A lysine at the end of a glycine-rich loop, the classic phosphate-binding residue of adenylate kinases, marked the site on this target, an adenylate kinase from Planctomycetota. An 86-residue helical minibinder was mutated against it in steps, each starting from the best design so far, called the working design. All structures were modelled, and every statement about binding is a prediction drawn from the modelled interface rather than a measurement.

Target sequence: MPREVPRATLSGPISRRCAVPGRSELEILLADRFPSILLFGAPGAGKGTQGKVLAAVPGMFHHSSGEVFRDLGPDTEAGRTFMEYSNRGELVPDDVTIRVWRDNLDQQIRDGKYNPGSDLLVLDGIPRSANQARLMDQHIQVHKIVHLGCEDNEALIARLRKRAIEQNRMDDAKEEVIRRRFEVYRSETRPVLDHYSPPLIAEVNAIGTPMRVLRDILSVLVPVQEQIFHSK

Starting binder: MSEEEKRRIYEMIEDLLDELGVTDDENEEEFLIFQLEMLANQGDLFSEDVRRRLLRYLEEYRETDDPREKARILRRIRRAVKEAKQ

Here is the predicted structure of the unmutated complex.
């Protein structure tokens, strides 16, 4: 599974080697895969708010699956590929999805937005399944996983319902739909997390002010960024 | 496409609309909108006029920041799907 994507089409590591003078030889060899953090959040955990702030932090590059999907259109090769599967009534295979994601990331490198030699990659919204996680192992090296949540899912469910009511989305505030969203999240996310070593997973309490949650996220990310890119 | 295939796709659309209405995650929102756009383009599932309306409503949903406007647009989408289903 992890070897379905040719290494040659994923030439970003070579650019990183050229872009970061003074890196150790071991660090150069590890640059074949992008050093990464995964960002996960239970429904209602406020991951979107935190992701926006993280996107503005120097030394990190926030890459979201939402931006990849927003860039898809009928005028793009990736968009046409996805539409071909849809026209046949088929789900897009994970290897196709990961190829589309990687091509988008490579474009961010070419555009000068993501510098693999100096930026910690913060992945938001991908991988979404254990199979995608296995496929992505060829492209990324996961140093930490930030999982926003709380021990009491009822608190997050209540937050989601309250927000929908306050935003005048009463037709969409059905408790059974919200609870099904949590079931789907748990069933899809747990296998992804289980793919990675437990010490990589940092559970961050999503209950608190946005500033407190951000502080806790950064307490996880800053040591990783410094260790990888500022190792003295 | 068969009536059974149409029924299955309508059920997928209803599930996606339910999820779109409760998500607080912009990644999920974009994914759900993309899925709905792909399904709206399925063969003979919708008339040309309904298909064009659905795609326009989904684009308007993507472009607005106002949650109340999002809710209004979502209600329009649900109504259009329900009408086509009958």
């Amino acid at each position: 599974m992890p070897r379905e994507v040719p290494r040659a089409t994923l030439s970003g590591p070579i650019s990183r080697r050229c872009a970061v003078p003074g890196r150790s030889e071991l660090e150069i060899l590890l640059a074949d895969r992008f050093p990464s953090i995964l960002l996960f959040g239970a429904p209602g955990a406020g991951k979107g708010t935190q992701g926006k702030v993280l996107a503005a932090v120097p030394g990190m590059f926030h890459h979201s699956s939402g931006e990849v999907f927003r860039d898809l259109g009928p005028d793009t090769e990736a968009g046409r590929t996805f539409m071909e599967y849809s026209n046949r009534g088929e789900l897009v295979p994970d290897d196709v999805t990961i190829r589309v994601w990687r091509d988008n990331l490579d474009q961010q490198i070419r555009d000068g937005k993501y510098n693999p030699g100096s930026d910690l990659l913060v992945l938001d919204g991908i991988p979404r399944s254990a199979n995608q996680a296995r496929l992505m192992d060829q492209h990324i090296q996961v140093h930490k996983i930030v999982h926003l949540g709380c021990e009491d899912n009822e608190a997050l469910i209540a937050r989601l319902r309250k927000r929908a009511i306050e935003q005048n989305r009463m037709d969409d505030a059905k408790e059974e739909v919200i609870r099904r969203r949590f079931e789907v999240y748990r069933s899809e996310t747990r296998p992804v997390l289980d793919h990675y070593s437990p010490p990589l997973i940092a559970e961050v309490n999503a209950i608190g002010t946005p500033m407190r949650v951000l502080r806790d996220i950064l307490s996880v990310l800053v040591p990783v960024q410094e260790q990888i890119f500022h190792s003295k | 496409m068969s009536e059974e295939e149409k029924r299955r796709i309508y059920e997928m659309i209803e599930d996606l609309l339910d999820e779109l209405g409760v998500t607080d995650d912009e990644n999920e929102e974009e994914f759900l909108i993309f899925q709905l756009e792909m399904l709206a383009n399925q063969g003979d599932l919708f008339s040309e006029d309904v298909r064009r309306r659905l795609l326009r409503y989904l684009e308007e949903y993507r472009e607005t920041d106002d949650p109340r406007e999002k809710a209004r647009i979502l209600r329009r989408i649900r109504r259009a799907v329900k009408e086509a289903k009958q």

In the starting model, the binder's first helix lay against target V177, I178 and R180. The following loop and the beginning of the second helix presented acidic side chains to target K47, K52, R128 and R163. Farther along, the second helix met a hydrophobic patch around target F69 and F82. All mutations below were in the binder.

Carrying D to M at position 15 and Q to R at position 42, the first variant was predicted to be essentially unchanged in binding. Either side chain at 15, in the first helix, only grazed target R180. Loop residue Q42 had hydrogen-bonded to target S86, whereas arginine merely brushed that region, so those bonds appeared dispensable. The starting binder remained the working design.

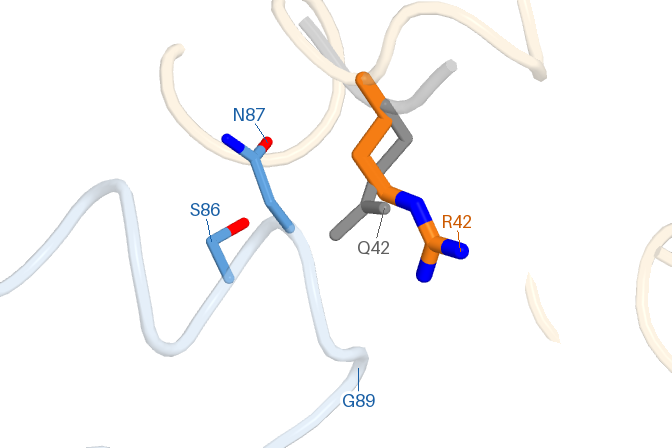
Q to R at position 42 beside target S86, N87 and G89, with the old side chain gray, the new one orange and target residues blue. In every panel, a dashed line is a polar contact in that particular model; the text counts only contacts that most of the models share.

In step 2, N to D at position 27 and R to E at position 68 left predicted binding on par with the working design. N27, early in the second helix, had hydrogen-bonded to target G66 and D124. Aspartate formed salt bridges with target K47 and R128 but sat close to the like charge of D124, effects that may have cancelled. Position 68 rested on target N168 regardless of charge. Neither mutation was kept.

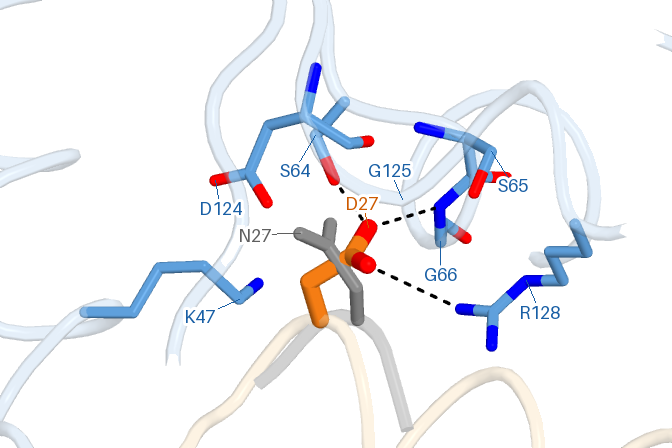
N to D at position 27, among target K47, S64, D124 and R128.

Computationally, the step 3 binder, with F to W at position 31, L to I at position 32 and R to K at position 62, bound comparably to the working design and was set aside. Tryptophan lay against target F69 and R128 as phenylalanine had, and position 32 made no lasting contact. Lysine removed a like-charge approach to target R70, but binder V22 slipped off target V177 and I178.

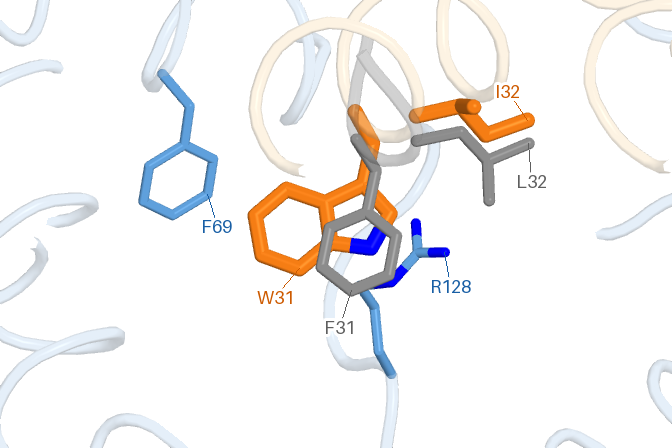
F to W at position 31 and L to I at position 32, with target F69 and R128.

Given T to N at position 23, F to W at position 31 and L to I at position 32, the step 4 variant was expected to surpass the working design, and it took that role. Loop residue T23 had only skimmed target R181, while the backbone of N23 hydrogen-bonded to target R163. W31 again covered target F69 and R128. The contrast with step 3 suggested that N23, or retaining R62, mattered, although no mutation was isolated.

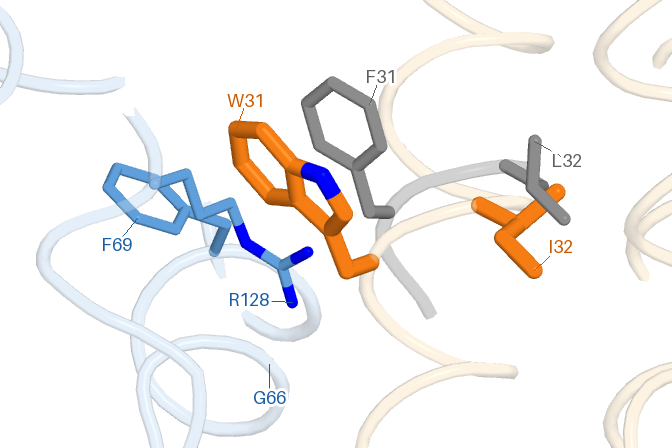
F to W at position 31 and L to I at position 32, near target G66, F69 and R128.

With E to G at position 30, Q to R at position 42 and R to K at position 75, modelled binding in step 5 was about unchanged, and the working design stood. Glycine gave up the salt bridge from E30 to target R70, suggesting that this pair was not essential. R42 preserved a hydrogen bond to the backbone of target G89, and K75, in the fourth helix, came just within reach of target D171.

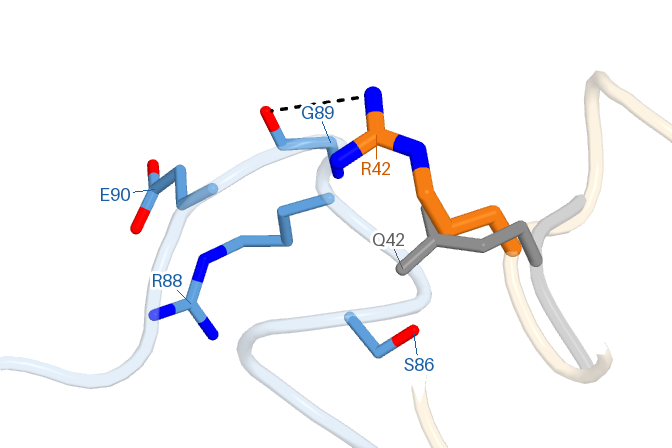
Q to R at position 42, beside target S86, R88, G89 and E90.

In step 6, D to Y at position 18, E to F at position 28 and R to D at position 62 made the binder far inferior to the working design in predicted binding, and were discarded. D18 had rested on target V177, E28 had paired with target K47 and R128, and R62 had lain against target R70. The variant could not be placed reliably, so its contacts were unknown. Exchanging two acids for bulky aromatics plausibly suited this basic site poorly.

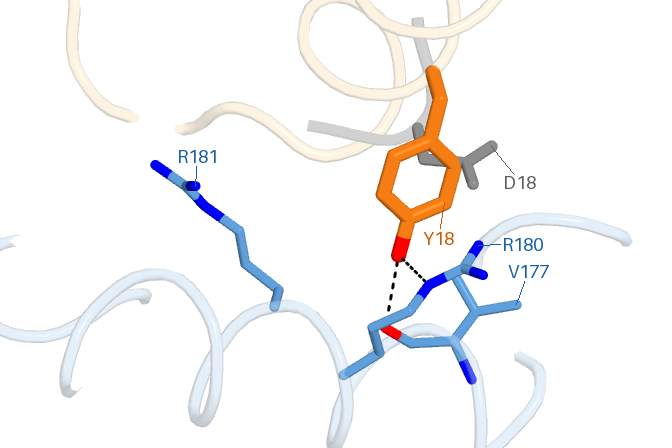
D to Y at position 18, with target V177, R180 and R181.

The step 7 binder, carrying E to I at position 28, F to Y at position 34 and R to S at position 62, was computed to bind less favorably than the working design and was dropped. Isoleucine touched target R181 but could not replace the salt bridges to K47 and R128. Tyrosine kept target F82 while trading F69 and L72 for V92, and serine no longer reached target R70. Any of these losses could have contributed.

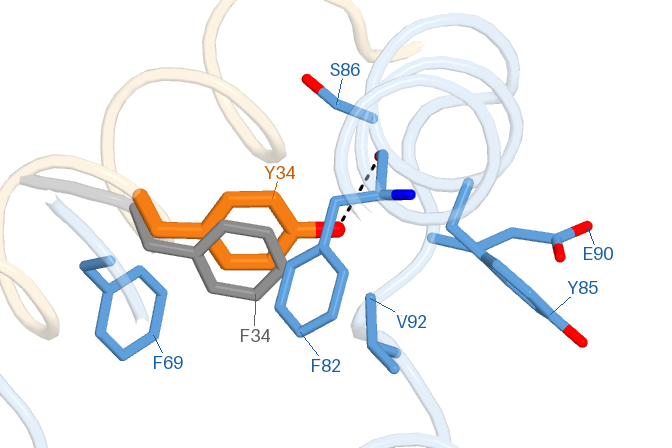
F to Y at position 34, with the old binder laid onto the new pose, near target F69, F82 and V92.

Given D to M at position 15, E to G at position 30 and R to K at position 75, the step 8 variant was predicted to outperform the working design, and all three were carried forward. The salt bridges from D15 to target R180 and from E30 to target R70 disappeared, and the new residues made only glancing contacts. However, binder W31 gained a hydrogen bond to target S65, and binder N27 settled against target D124. Glycine may have let the helix seat better, but it had brought no gain in step 5, so the benefit seemed to depend on the combination.

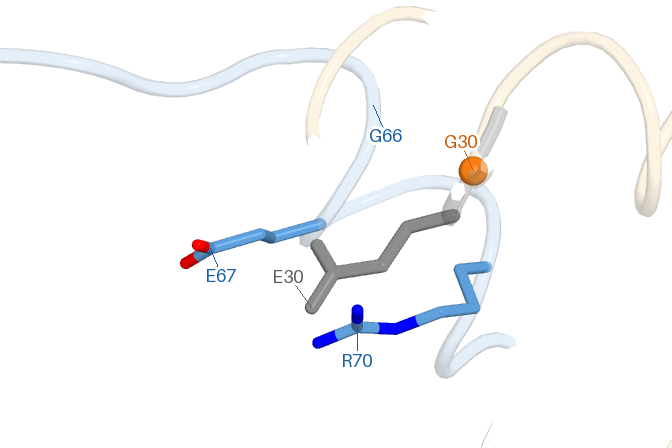
E to G at position 30, facing target G66, E67 and R70.

Carrying E to D at position 28, M to R at position 38 and N to H at position 41, the step 9 binder was impaired in predicted binding and was not retained. Aspartate kept the salt bridges to target K47 and R128 and added R181, while histidine made fuller contact with target M83 and S86. Arginine still met target F82 but lost the packing and backbone hydrogen bond that M38 had made with S86. A charge on this hydrophobic patch was a plausible, though unisolated, cause.

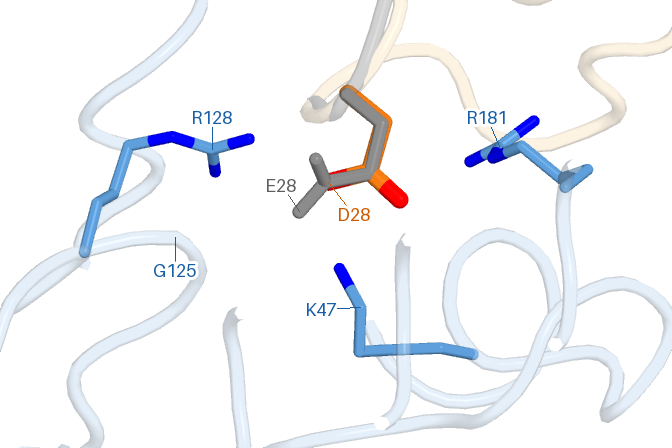
E to D at position 28, with target K47, G125, R128 and R181.

In step 10, E to M at position 19 and N to L at position 27 rendered the binder much weaker than the working design in the model, and both were rejected. Methionine, in the first helix, stayed on target R181 and reached V184, but removed an acid from a basic neighborhood. Leucine lay against target E67 and could not reproduce the hydrogen bonds from N27 to target S64 and the D124 backbone, suggesting that this pocket needed a polar occupant.

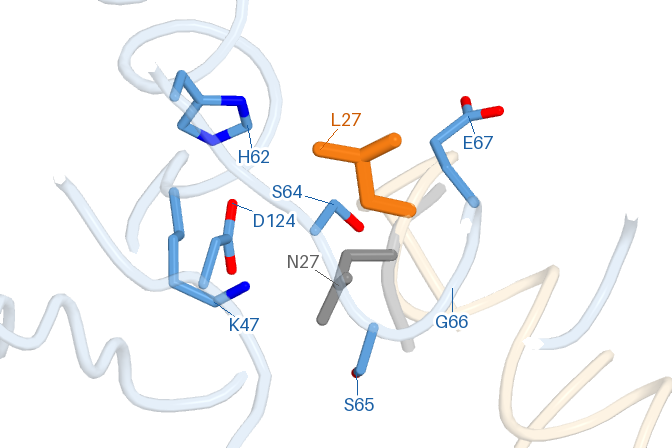
N to L at position 27, among target S64, G66, E67 and D124.

Computationally, the step 11 binder, with E to R at position 19, D to N at position 24 and N to S at position 27, bound far less favorably than the working design, which was retained. R19 paired with target E188 but approached the positive charges of target R128 and R181. In the loop, N24 lost the salt bridge to target R163 and the contacts with G44 and L160. Serine still hydrogen-bonded to target S64 and D124, making the charge changes the likelier culprits.

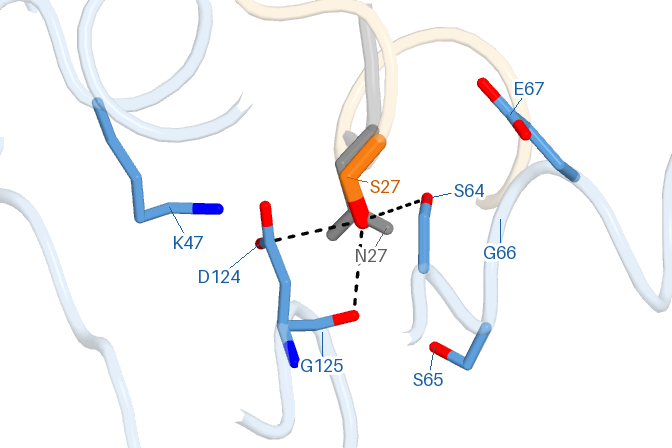
N to S at position 27, near target K47, S64, D124 and G125.

With V to I at position 22, E to I at position 28 and N to S at position 41, the step 12 variant was expected to fall well short of the working design and was abandoned. I22 touched the same target residues as valine, including V177 and I178, and position 41 stayed peripheral. I28 again forfeited the salt bridges to target K47 and R128, and neighboring binder N27 lost its bonds to target S64 and D124. As in step 7, the missing acid was a likely contributor.

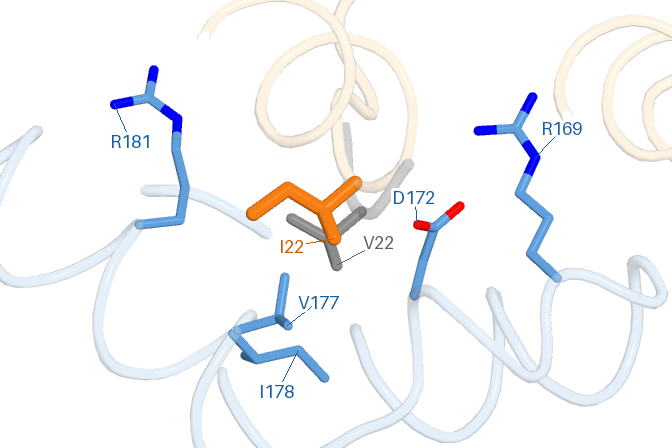
V to I at position 22, against target D172, V177, I178 and R181.

Carrying V to G at position 22, D to Q at position 25 and L to Y at position 74, the step 13 binder was severely impaired in predicted binding and went no further. Glycine vacated the contact with target V177 and I178, and glutamine lost the loop's salt bridge to target K47. Position 74 remained marginal, near target D172. The binder shifted and its D24 parted from target R163, as though V22 and D25 had helped to hold it in place.

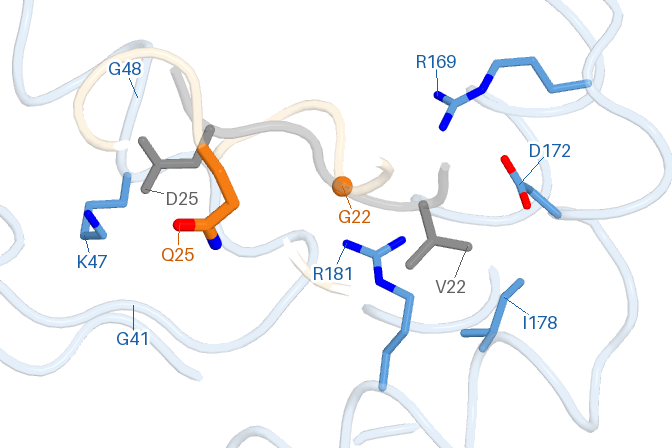
V to G at position 22 and D to Q at position 25, with target K47, D172, I178 and R181.

In step 14, E to D at position 19 and N to H at position 41 made the binder superior in predicted binding, giving a new working design. E19 had only rested on target R181. The shorter aspartate kept that contact and took over a salt bridge to target R180 from binder D18. Histidine lay against target M83, which asparagine had just grazed. Either could have helped, although H41 had not been enough to lift step 9.

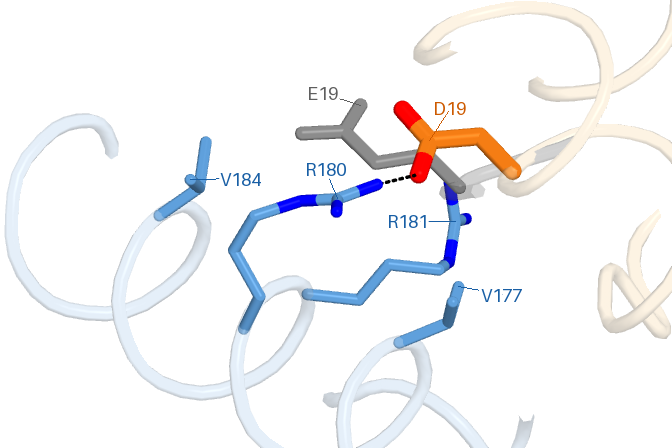
E to D at position 19, beside target V177, R180, R181 and V184.

The step 15 binder, with N to D at position 27, I to L at position 33 and E to D at position 63, was computed to bind about as well as the working design and was not adopted. D27 kept the hydrogen bond to target S64 and engaged the S65 and G66 backbone, but again faced the charge of target D124. L33 made closer contact with target R70, and position 63 stayed clear of the interface.

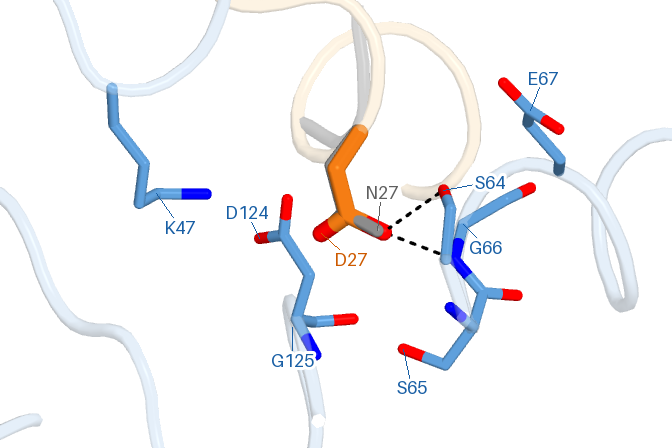
N to D at position 27, with target S64, S65, G66 and D124.

Given D to E at position 19 and W to T at position 31, the step 16 variant was predicted to fall far below the working design and was rejected. Glutamate lost the salt bridge to target R180. Threonine kept a hydrogen bond to target S65 and contact with R128, but relinquished G66, F69 and the G125 backbone. Because earlier working designs had tolerated E19, loss of the large ring probably explained much of the drop.

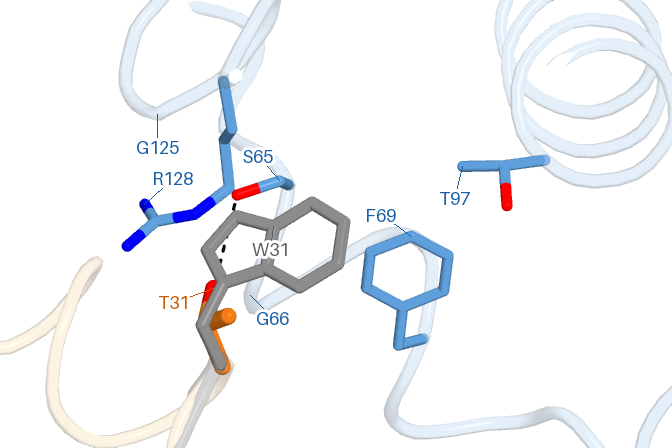
W to T at position 31, among target S65, G66, F69, G125 and R128.

The best design overall was that of step 14, which differed from the start at M15, D19, N23, G30, W31, I32, H41 and K75. It was predicted to bind far better than the starting binder, with a confidently modelled interface.

Final binder: MSEEEKRRIYEMIEMLLDDLGVNDDENEEGWIIFQLEMLAHQGDLFSEDVRRRLLRYLEEYRETDDPREKARILKRIRRAVKEAKQ

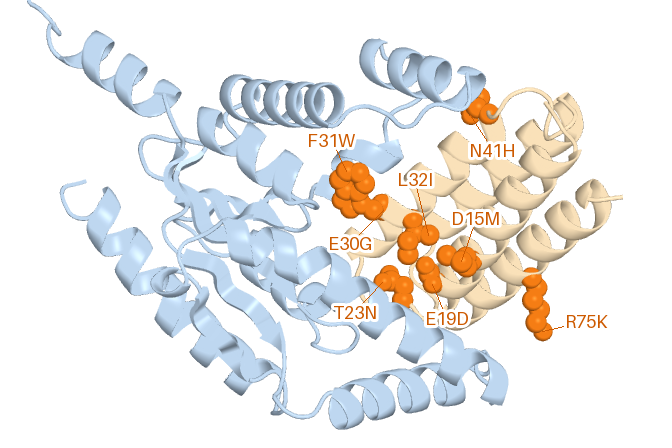
The final complex, with the target pale blue, the binder pale orange and side chains that differ from the start as orange spheres.

Although mutations were always tested in groups, the predictions favored a consistent pattern. The target's basic residues were best met by acids: binder D19 at R180, D24 at R163, D25 at K47 and E28 at R128. Binder position 27 suited asparagine or aspartate, hydrogen-bonding to target S64 and nearby backbone. Nonpolar contact came from binder V22 on target V177 and I178, a large aromatic at 31 between target F69 and R128, and binder F34 and M38 around target F82, with H41 on target M83. Position 30 needed no side chain, and position 42 was tolerant. The predictions disfavored variants that removed the acids or set a positive charge among the target's arginines, put hydrophobic residues at 27 or 28, placed arginine at 38, or cut back the side chains at 22 and 31.